Nanobody replacements against an EthD family reductase

An isoleucine flanked by leucines marks a hydrophobic strand in the target, an EthD family reductase from Actinomycetes. The binder is a 125-residue nanobody with binding loops CDR1, CDR2 and CDR3, numbered sequentially rather than by an antibody scheme. Every structure and outcome here is computed, and none comes from an experiment.

Target sequence: MYDIFVLYQRPEDQEDFDKHYRTVHAPLVEAMPLVREFTWGPVAGAGDGTPYLVARMTYATQDDAERSLSSPEGQAAVADLGSFAGAGVLILNSVRTSTWQR

Starting binder: QVQLQESGGGLVQAGGSLRLSCAASGHSIFLLTVGWFRQAPGKEREFVGAINLLSDKTSYADSVKDRFTISRDNAKNTVYLEMNNLKPEDTAVYYCAASQRMRFDVPNPRNYQYWGQGTQVTVSS

Structure prediction before any mutation:
Amino acid sequence: MYDIFVLYQRPEDQEDFDKHYRTVHAPLVEAMPLVREFTWGPVAGAGDGTPYLVARMTYATQDDAERSLSSPEGQAAVADLGSFAGAGVLILNSVRTSTWQR
Amino acid sequence: QVQLQESGGGLVQAGGSLRLSCAASGHSIFLLTVGWFRQAPGKEREFVGAINLLSDKTSYADSVKDRFTISRDNAKNTVYLEMNNLKPEDTAVYYCAASQRMRFDVPNPRNYQYWGQGTQVTVSS
């Protein structure tokens, strides 16, 4: 499995961020091909440098992630970051090690 | 991991032009910023310029403004540094660097997670 994490810095206007994310950004991500799982939610804690929101997209392979992001839908989702993520964003790519699950 | 490879360095006469390329491969799909830095012998690495890959907005160090241009080719996943009216003081090893960040202190090399090996540019008088 191949995970893409997106960490968003705390926005100046949290209500506008949340509304845009839920009504505009998340639907753009959901339109992307090959995504196996998409989850997002608030980050616990309030320390300096603590991200506001974290999202995770999961793909079967790195090739699938690259094809998904190169698609018109993927490019639209990445371009939308400029519309609401002005406080900052960090993207992390990770090859997931197999784990135990109930 | 992201791999960056510079090319296009070499020897050029003062007043001449040179185009450097920075090709990204590997986990390059979320690079948000590409910066160019240079380091002359015995000096600290200095910022040359950068491009935001979402907006194509560019910024430049004052010493190269109006002489250097940064552009990109999405089809080739490549960023260019076009250097015109080169001067002997432009002689350095040039590095491309990439960040998966948006909104940071762009001239600060500590904000870049990925670095190329560097390409030598030598400007003769």

The starting binder is the first running best. It has no reliable predicted placement on the target, so its contacts are unknown.

If we change the binder's arginine 101 to tyrosine and arginine 103 to tyrosine, both in CDR3, should we expect improvement?

Result: No, expect a decline. The variant cannot be placed reliably either, so contacts offer no explanation.

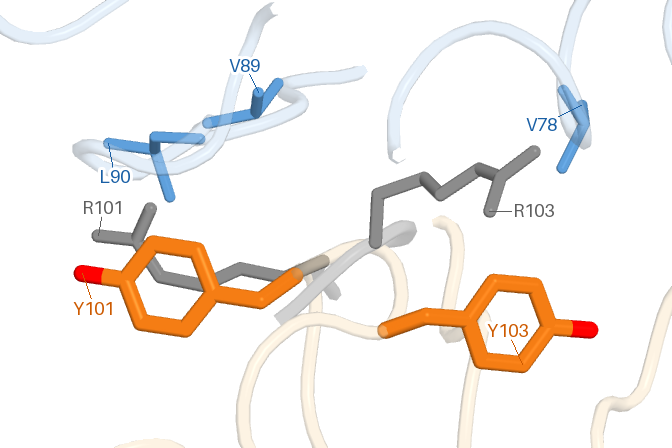
Binder arginines 101 and 103 (gray) to tyrosine (orange), with target Val78, Val89 and Leu90 (blue) and the old binder overlaid on the new pose. These views use one predicted model apiece and draw its polar contacts as dashes; the text goes by what most predictions agree on, which may be fewer bonds.

Is a variant changing CDR1 phenylalanine 30 to tyrosine and leucine 32 to arginine predicted to bind worse than the running best?

Result: Yes, it is worse. Both positions become more polar, but the pose is too uncertain to show whether that matters.

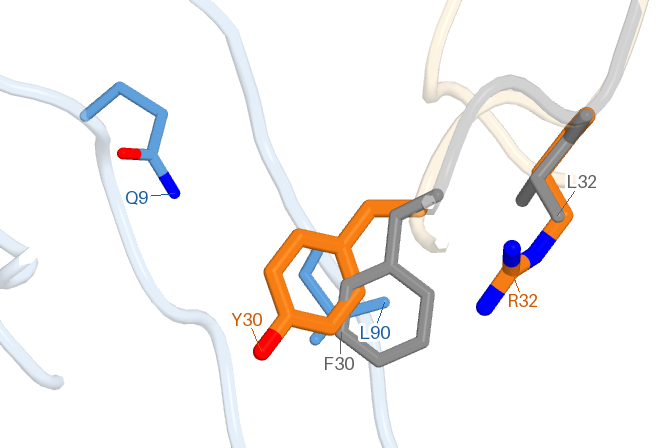
Phenylalanine 30 to tyrosine and leucine 32 to arginine, old binder overlaid, with target Gln9 and Leu90.

True or false: changing CDR1 histidine 27 to glutamine and phenylalanine 30 to tyrosine weakens predicted binding.

Result: True, it becomes weaker. Tyr30 again accompanies a decline, but it is not tested alone and the placement stays doubtful.

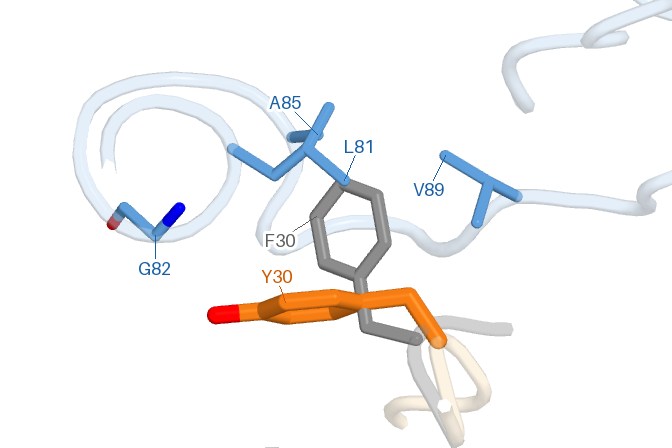
Phenylalanine 30 to tyrosine, old binder overlaid, with target Leu81, Gly82, Ala85 and Val89.

Classify the effect of CDR1 isoleucine 29 to proline on predicted affinity: enhancing, neutral or detrimental?

Result: Detrimental. Proline restricts the backbone and may distort the loop here, though no trustworthy pose supports this.

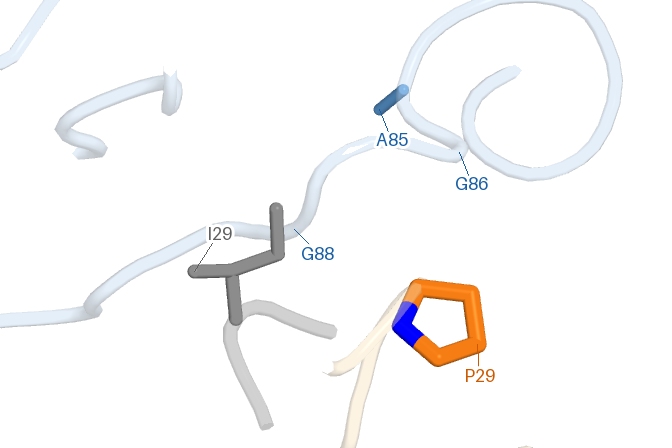
Isoleucine 29 to proline, old binder overlaid, with target Ala85, Gly86 and Gly88.

If we change CDR3 arginine 101 to tryptophan, should we expect a better binder?

Result: No, expect a decline. Trading a flexible, charged side chain for a bulky aromatic one leaves the placement unresolved.

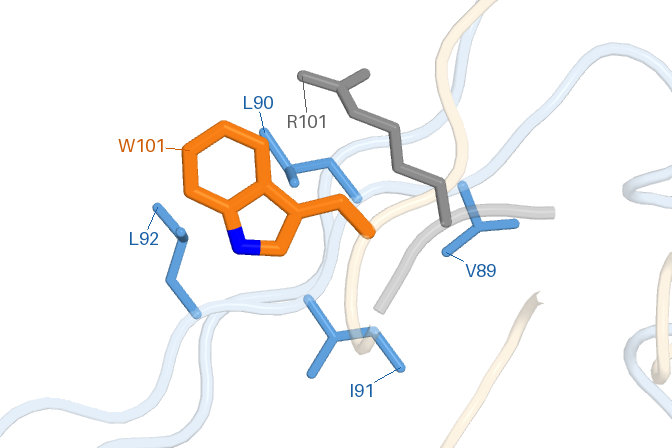
Arginine 101 to tryptophan, with target Val89 through Leu92.

Is a variant combining CDR2 leucine 54 to methionine with CDR3 arginine 101 to tryptophan predicted to bind worse than the running best?

Result: Yes, it is worse, and its contacts are uncertain. Trp101 is unfavorable alone, so this says little about Met54.

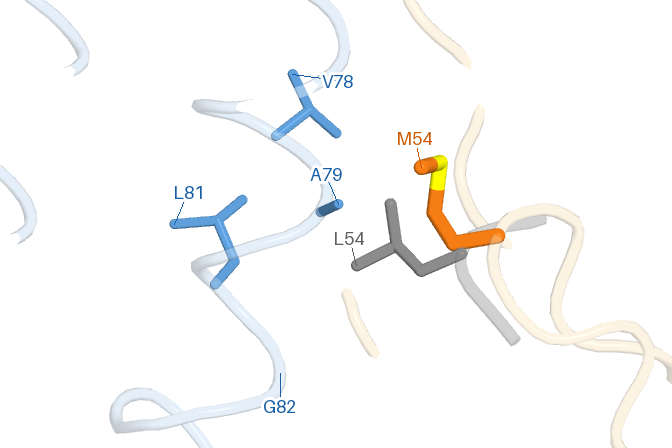
Leucine 54 to methionine, with target Val78, Ala79, Leu81 and Gly82.

True or false: changing only the binder's leucine 54 to methionine weakens predicted binding.

Result: True, it becomes weaker. Methionine is also hydrophobic, but longer and more flexible. Without a dependable pose, the cause remains open.

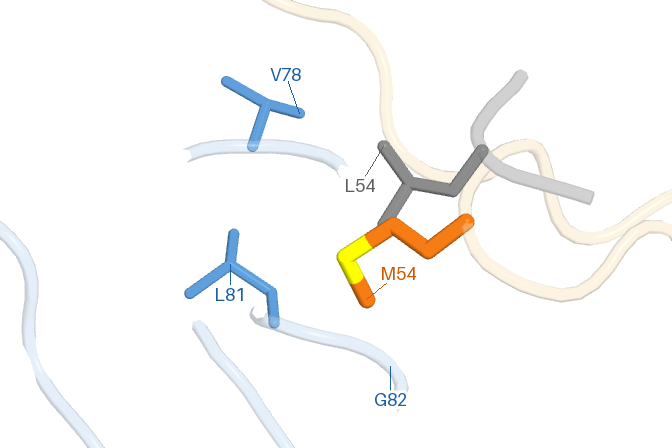
Leucine 54 to methionine, with target Val78, Leu81 and Gly82.

Classify the predicted effect of CDR1 phenylalanine 30 to tryptophan with leucine 32 to isoleucine: enhancing, neutral or detrimental?

Result: Detrimental. The larger ring and shifted branch yield no reliable contacts to interpret, and the starting binder remains the running best.

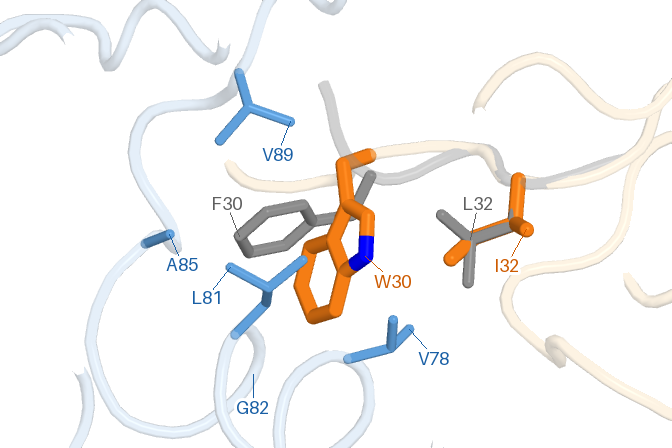
Phenylalanine 30 to tryptophan and leucine 32 to isoleucine, old binder overlaid, with target Val78, Leu81 and Val89.

If we change CDR3 arginine 103 to glycine, should we expect improvement?

Result: Yes, improvement is expected, and this becomes the running best. The binder now has a credible pose, with Gly103 just brushing the target loop of Gly86, Ala87 and Gly88. Removing a long side chain probably lets CDR3 approach this loop, which would also fit the decline of the variant containing Tyr103.

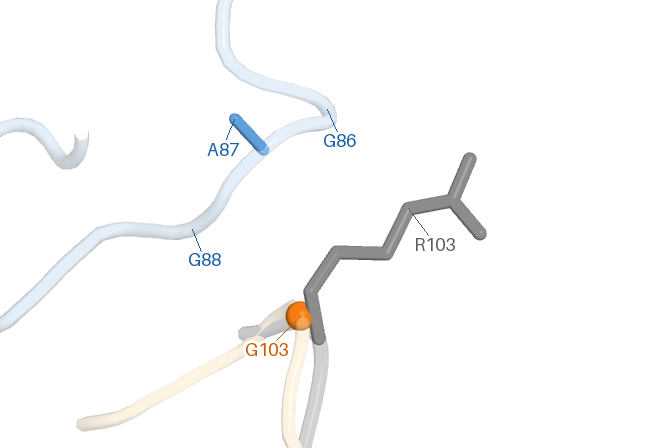
Arginine 103 to glycine, with target Gly86, Ala87 and Gly88.

Binder Ile29 rests against target Leu69 and Ser70, and binder Leu54 against target Val78 and Leu81. Is a variant changing isoleucine 29 to tyrosine and leucine 54 to proline predicted to bind worse than the running best?

Result: No, it is far better, and both replacements carry forward. Tyr29 hydrogen bonds to target Tyr2 and lies against Glu66 and Leu69. Pro54 keeps the leucine's partners and adds target Ala79, although binder Gln100 loses its packing against target Ile91. The broad aromatic ring and compact proline may fit these helical surfaces better, but their contributions cannot be separated.

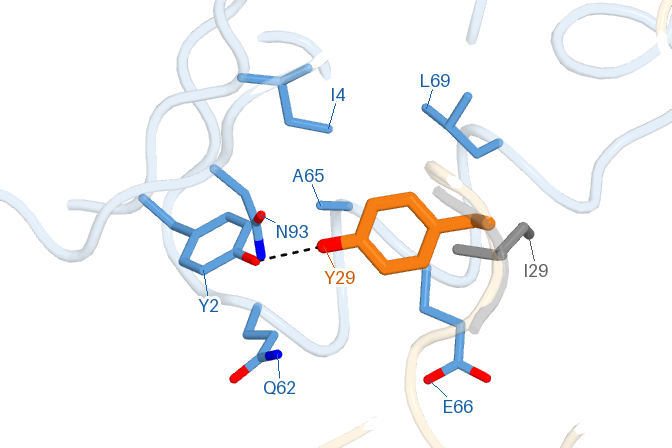
Isoleucine 29 to tyrosine, with target Tyr2, Gln62, Glu66 and Leu69.

Binder Phe30 contacts target Ile91 and Asn93, while Asn111 in CDR3 has no consistent target partner. True or false: changing phenylalanine 30 to threonine and asparagine 111 to leucine weakens predicted binding.

Result: False, it becomes stronger, and both replacements join the running best. Thr30 touches only target Ile91. Binder Gln100 regains its packing against Ile91 and hydrogen bonds to target Asn93, while binder Leu32 reaches target Leu81. The smaller threonine may make room for Gln100, though a contribution from Leu111 cannot be excluded.

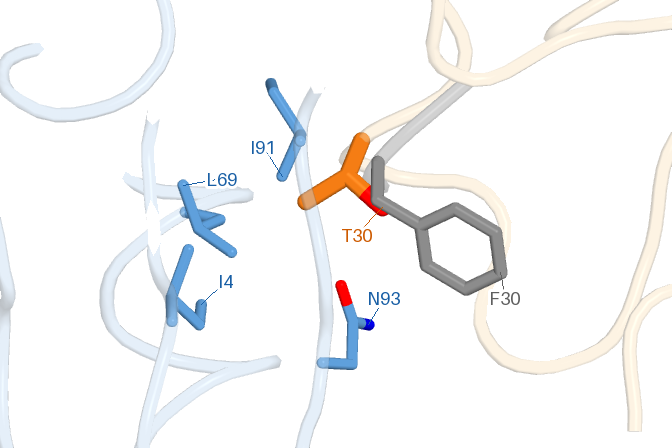
Phenylalanine 30 to threonine, with target Ile4, Leu69, Ile91 and Asn93.

Binder Leu32 nestles against target Leu81, Val89 and Ile91, and binder Gly103 grazes the target's Gly86 to Gly88 loop. Classify the predicted effect of leucine 32 to proline with glycine 103 to proline: enhancing, neutral or detrimental?

Result: Strongly detrimental. Pro103 presses against the loop and binder Thr30 gains a hydrogen bond to target Asn93, but Pro32 retains only Ile91. Hydrogen bonds from binder His27 to target Glu66 and from binder Gln100 to the Ile91 backbone are lost, and binder Pro54 leaves target Ala79. Such scattered losses suggest that the prolines reshape the loops.

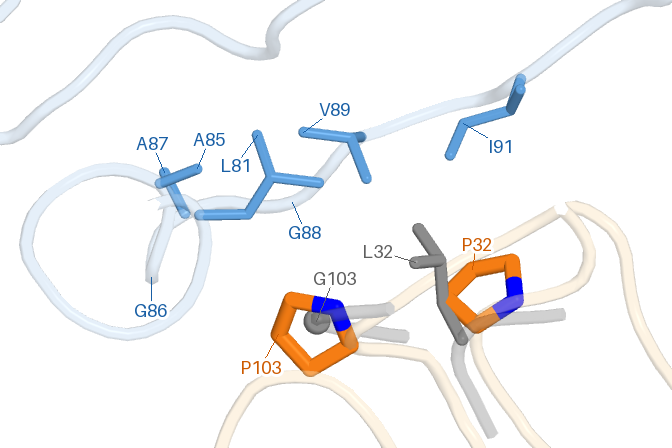
Leucine 32 to proline and glycine 103 to proline, with target Leu81, Ala85 through Val89, and Ile91.

Binder Leu32 meets target Leu81, Val89 and Ile91, and binder Pro54 meets target Val78, Ala79 and Leu81. If we change leucine 32 to isoleucine and proline 54 to arginine, should we expect improvement?

Result: No, expect a large decline. The binder can no longer be placed with confidence. Arginine's charge plausibly suits the hydrophobic patch poorly, and isoleucine's different branching may also hurt.

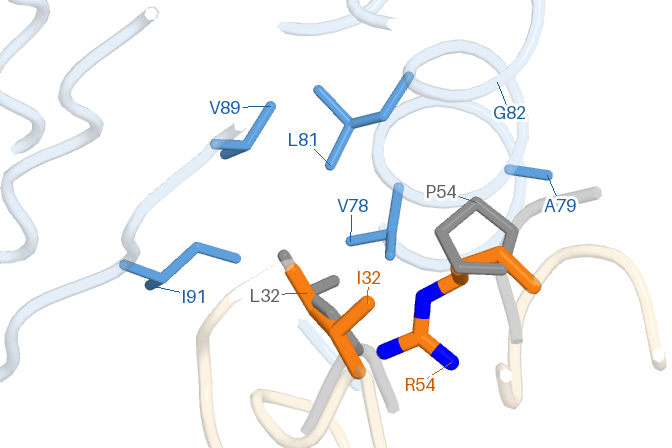
Leucine 32 to isoleucine and proline 54 to arginine, with target Val78, Ala79, Leu81, Val89 and Ile91.

Binder Thr30 and Gln100 both lean on target Ile91, and Gln100 also hydrogen bonds to its backbone and to target Asn93. Is a variant changing threonine 30 to leucine and glutamine 100 to tryptophan predicted to bind worse than the running best?

Result: Yes, it is far worse. Leu30 contacts target Ile4 and Leu69 instead. Trp100 keeps the backbone pairing with Ile91 and lies against Ile91 and Asn93, but lacks glutamine's other hydrogen bonds. Added bulk seems a poor substitute for them, although neither replacement is isolated.

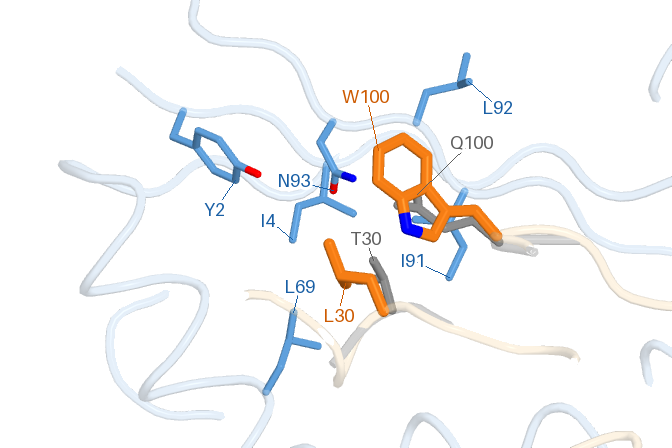
Threonine 30 to leucine and glutamine 100 to tryptophan, with target Ile4, Leu69, Ile91 and Asn93.

Binder Tyr29 now covers target Glu66, Leu69 and Ser70, while binder Pro54 covers target Val78, Ala79 and Leu81. True or false: changing tyrosine 29 to methionine and proline 54 to arginine weakens predicted binding.

Result: True, it becomes much weaker. Met29 keeps only Leu69, Arg54 keeps only Val78, and binder Leu32 loses target Leu81. Thinner packing on both helical patches is the likely cause.

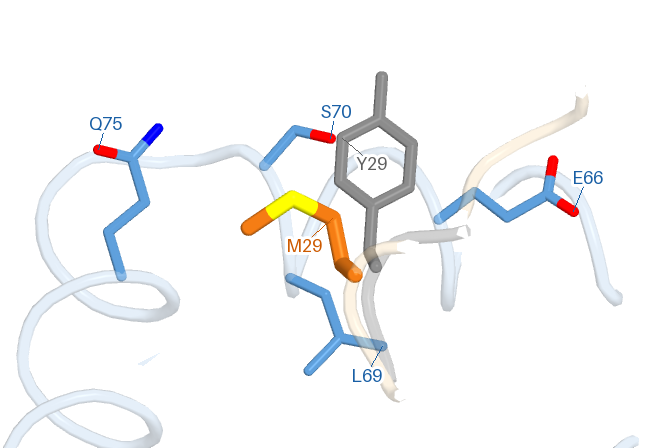
Tyrosine 29 to methionine, with target Glu66, Leu69, Ser70 and Gln75.

Binder Tyr29 spans target Glu66, Leu69 and Ser70, and binder Leu32 bridges target Leu81, Val89 and Ile91. Classify the predicted effect of tyrosine 29 to histidine with leucine 32 to phenylalanine: enhancing, neutral or detrimental?

Result: Strongly detrimental. His29 touches only Ser70, and Phe32 trades target Val89 for Val78. Binder Pro54 loses target Ala79 and Leu81, and binder Gln100 loses a hydrogen bond to the Ile91 backbone. Phenylalanine may crowd its neighbors while histidine covers too little of the helix.

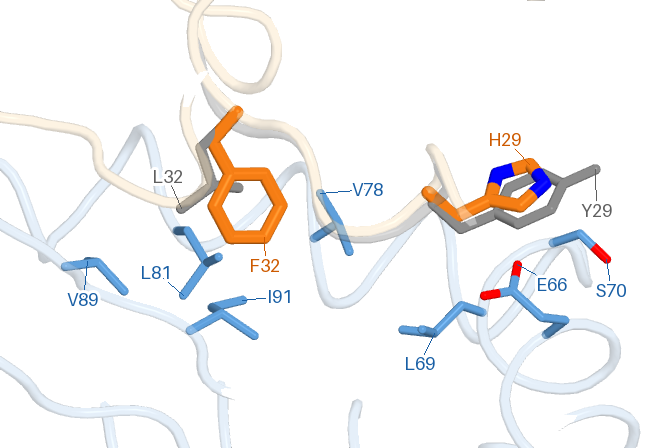
Tyrosine 29 to histidine and leucine 32 to phenylalanine, with target Glu66, Ser70, Val78, Leu81 and Ile91.

Binder Arg101 lies against target Leu90. If we change arginine 101 to leucine, should we expect improvement?

Result: No, expect a decline. Leu101 still touches Leu90, and binder Phe104 gains contact with target Gln9 and Gly88, so the contacts do not explain it. Since tryptophan also fares worse here, arginine's charge or flexible reach may matter.

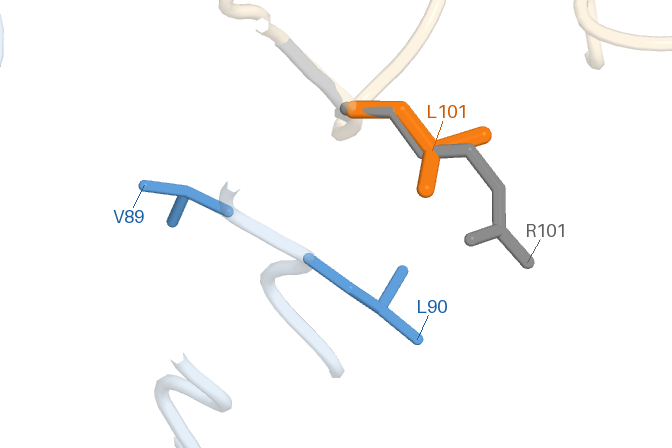
Arginine 101 to leucine, with target Val89 and Leu90.

The overall best binder carries Tyr29, Thr30, Pro54, Gly103 and Leu111. It is predicted to bind far better than the start, with a confidently modelled interface.

Final binder: QVQLQESGGGLVQAGGSLRLSCAASGHSYTLLTVGWFRQAPGKEREFVGAINLPSDKTSYADSVKDRFTISRDNAKNTVYLEMNNLKPEDTAVYYCAASQRMGFDVPNPRLYQYWGQGTQVTVSS

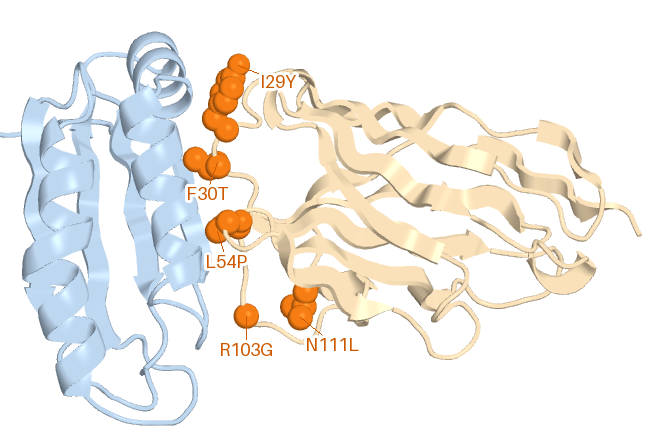
The final complex, with the target pale blue, the binder pale orange and side chains that differ from the start as orange spheres.

The predictions favor a binder that pairs CDR3 with the target's strand while CDR1 and CDR2 cover the nearby helical surfaces. Binder Gln100 and Met102 form backbone hydrogen bonds with target Ile91 and Val89, respectively. Position 100 appears to need a polar side chain that reaches target Asn93, while hydrophobic Met102 rests against target Leu81, Ala85 and Val89. Single replacements support arginine at binder position 101 and glycine at 103.

Paired replacements suggest that the binder also benefits from a broad aromatic ring at 29, a small side chain at 30, leucine at 32 and compact proline at 54. Binder His27 adds hydrogen bonds to target Gln62 and Glu66. The predictions disfavor variants with bulk at 30, 100 or 103, arginine at 54, a differently shaped side chain at 32, or a hydrophobic substitute for Arg101.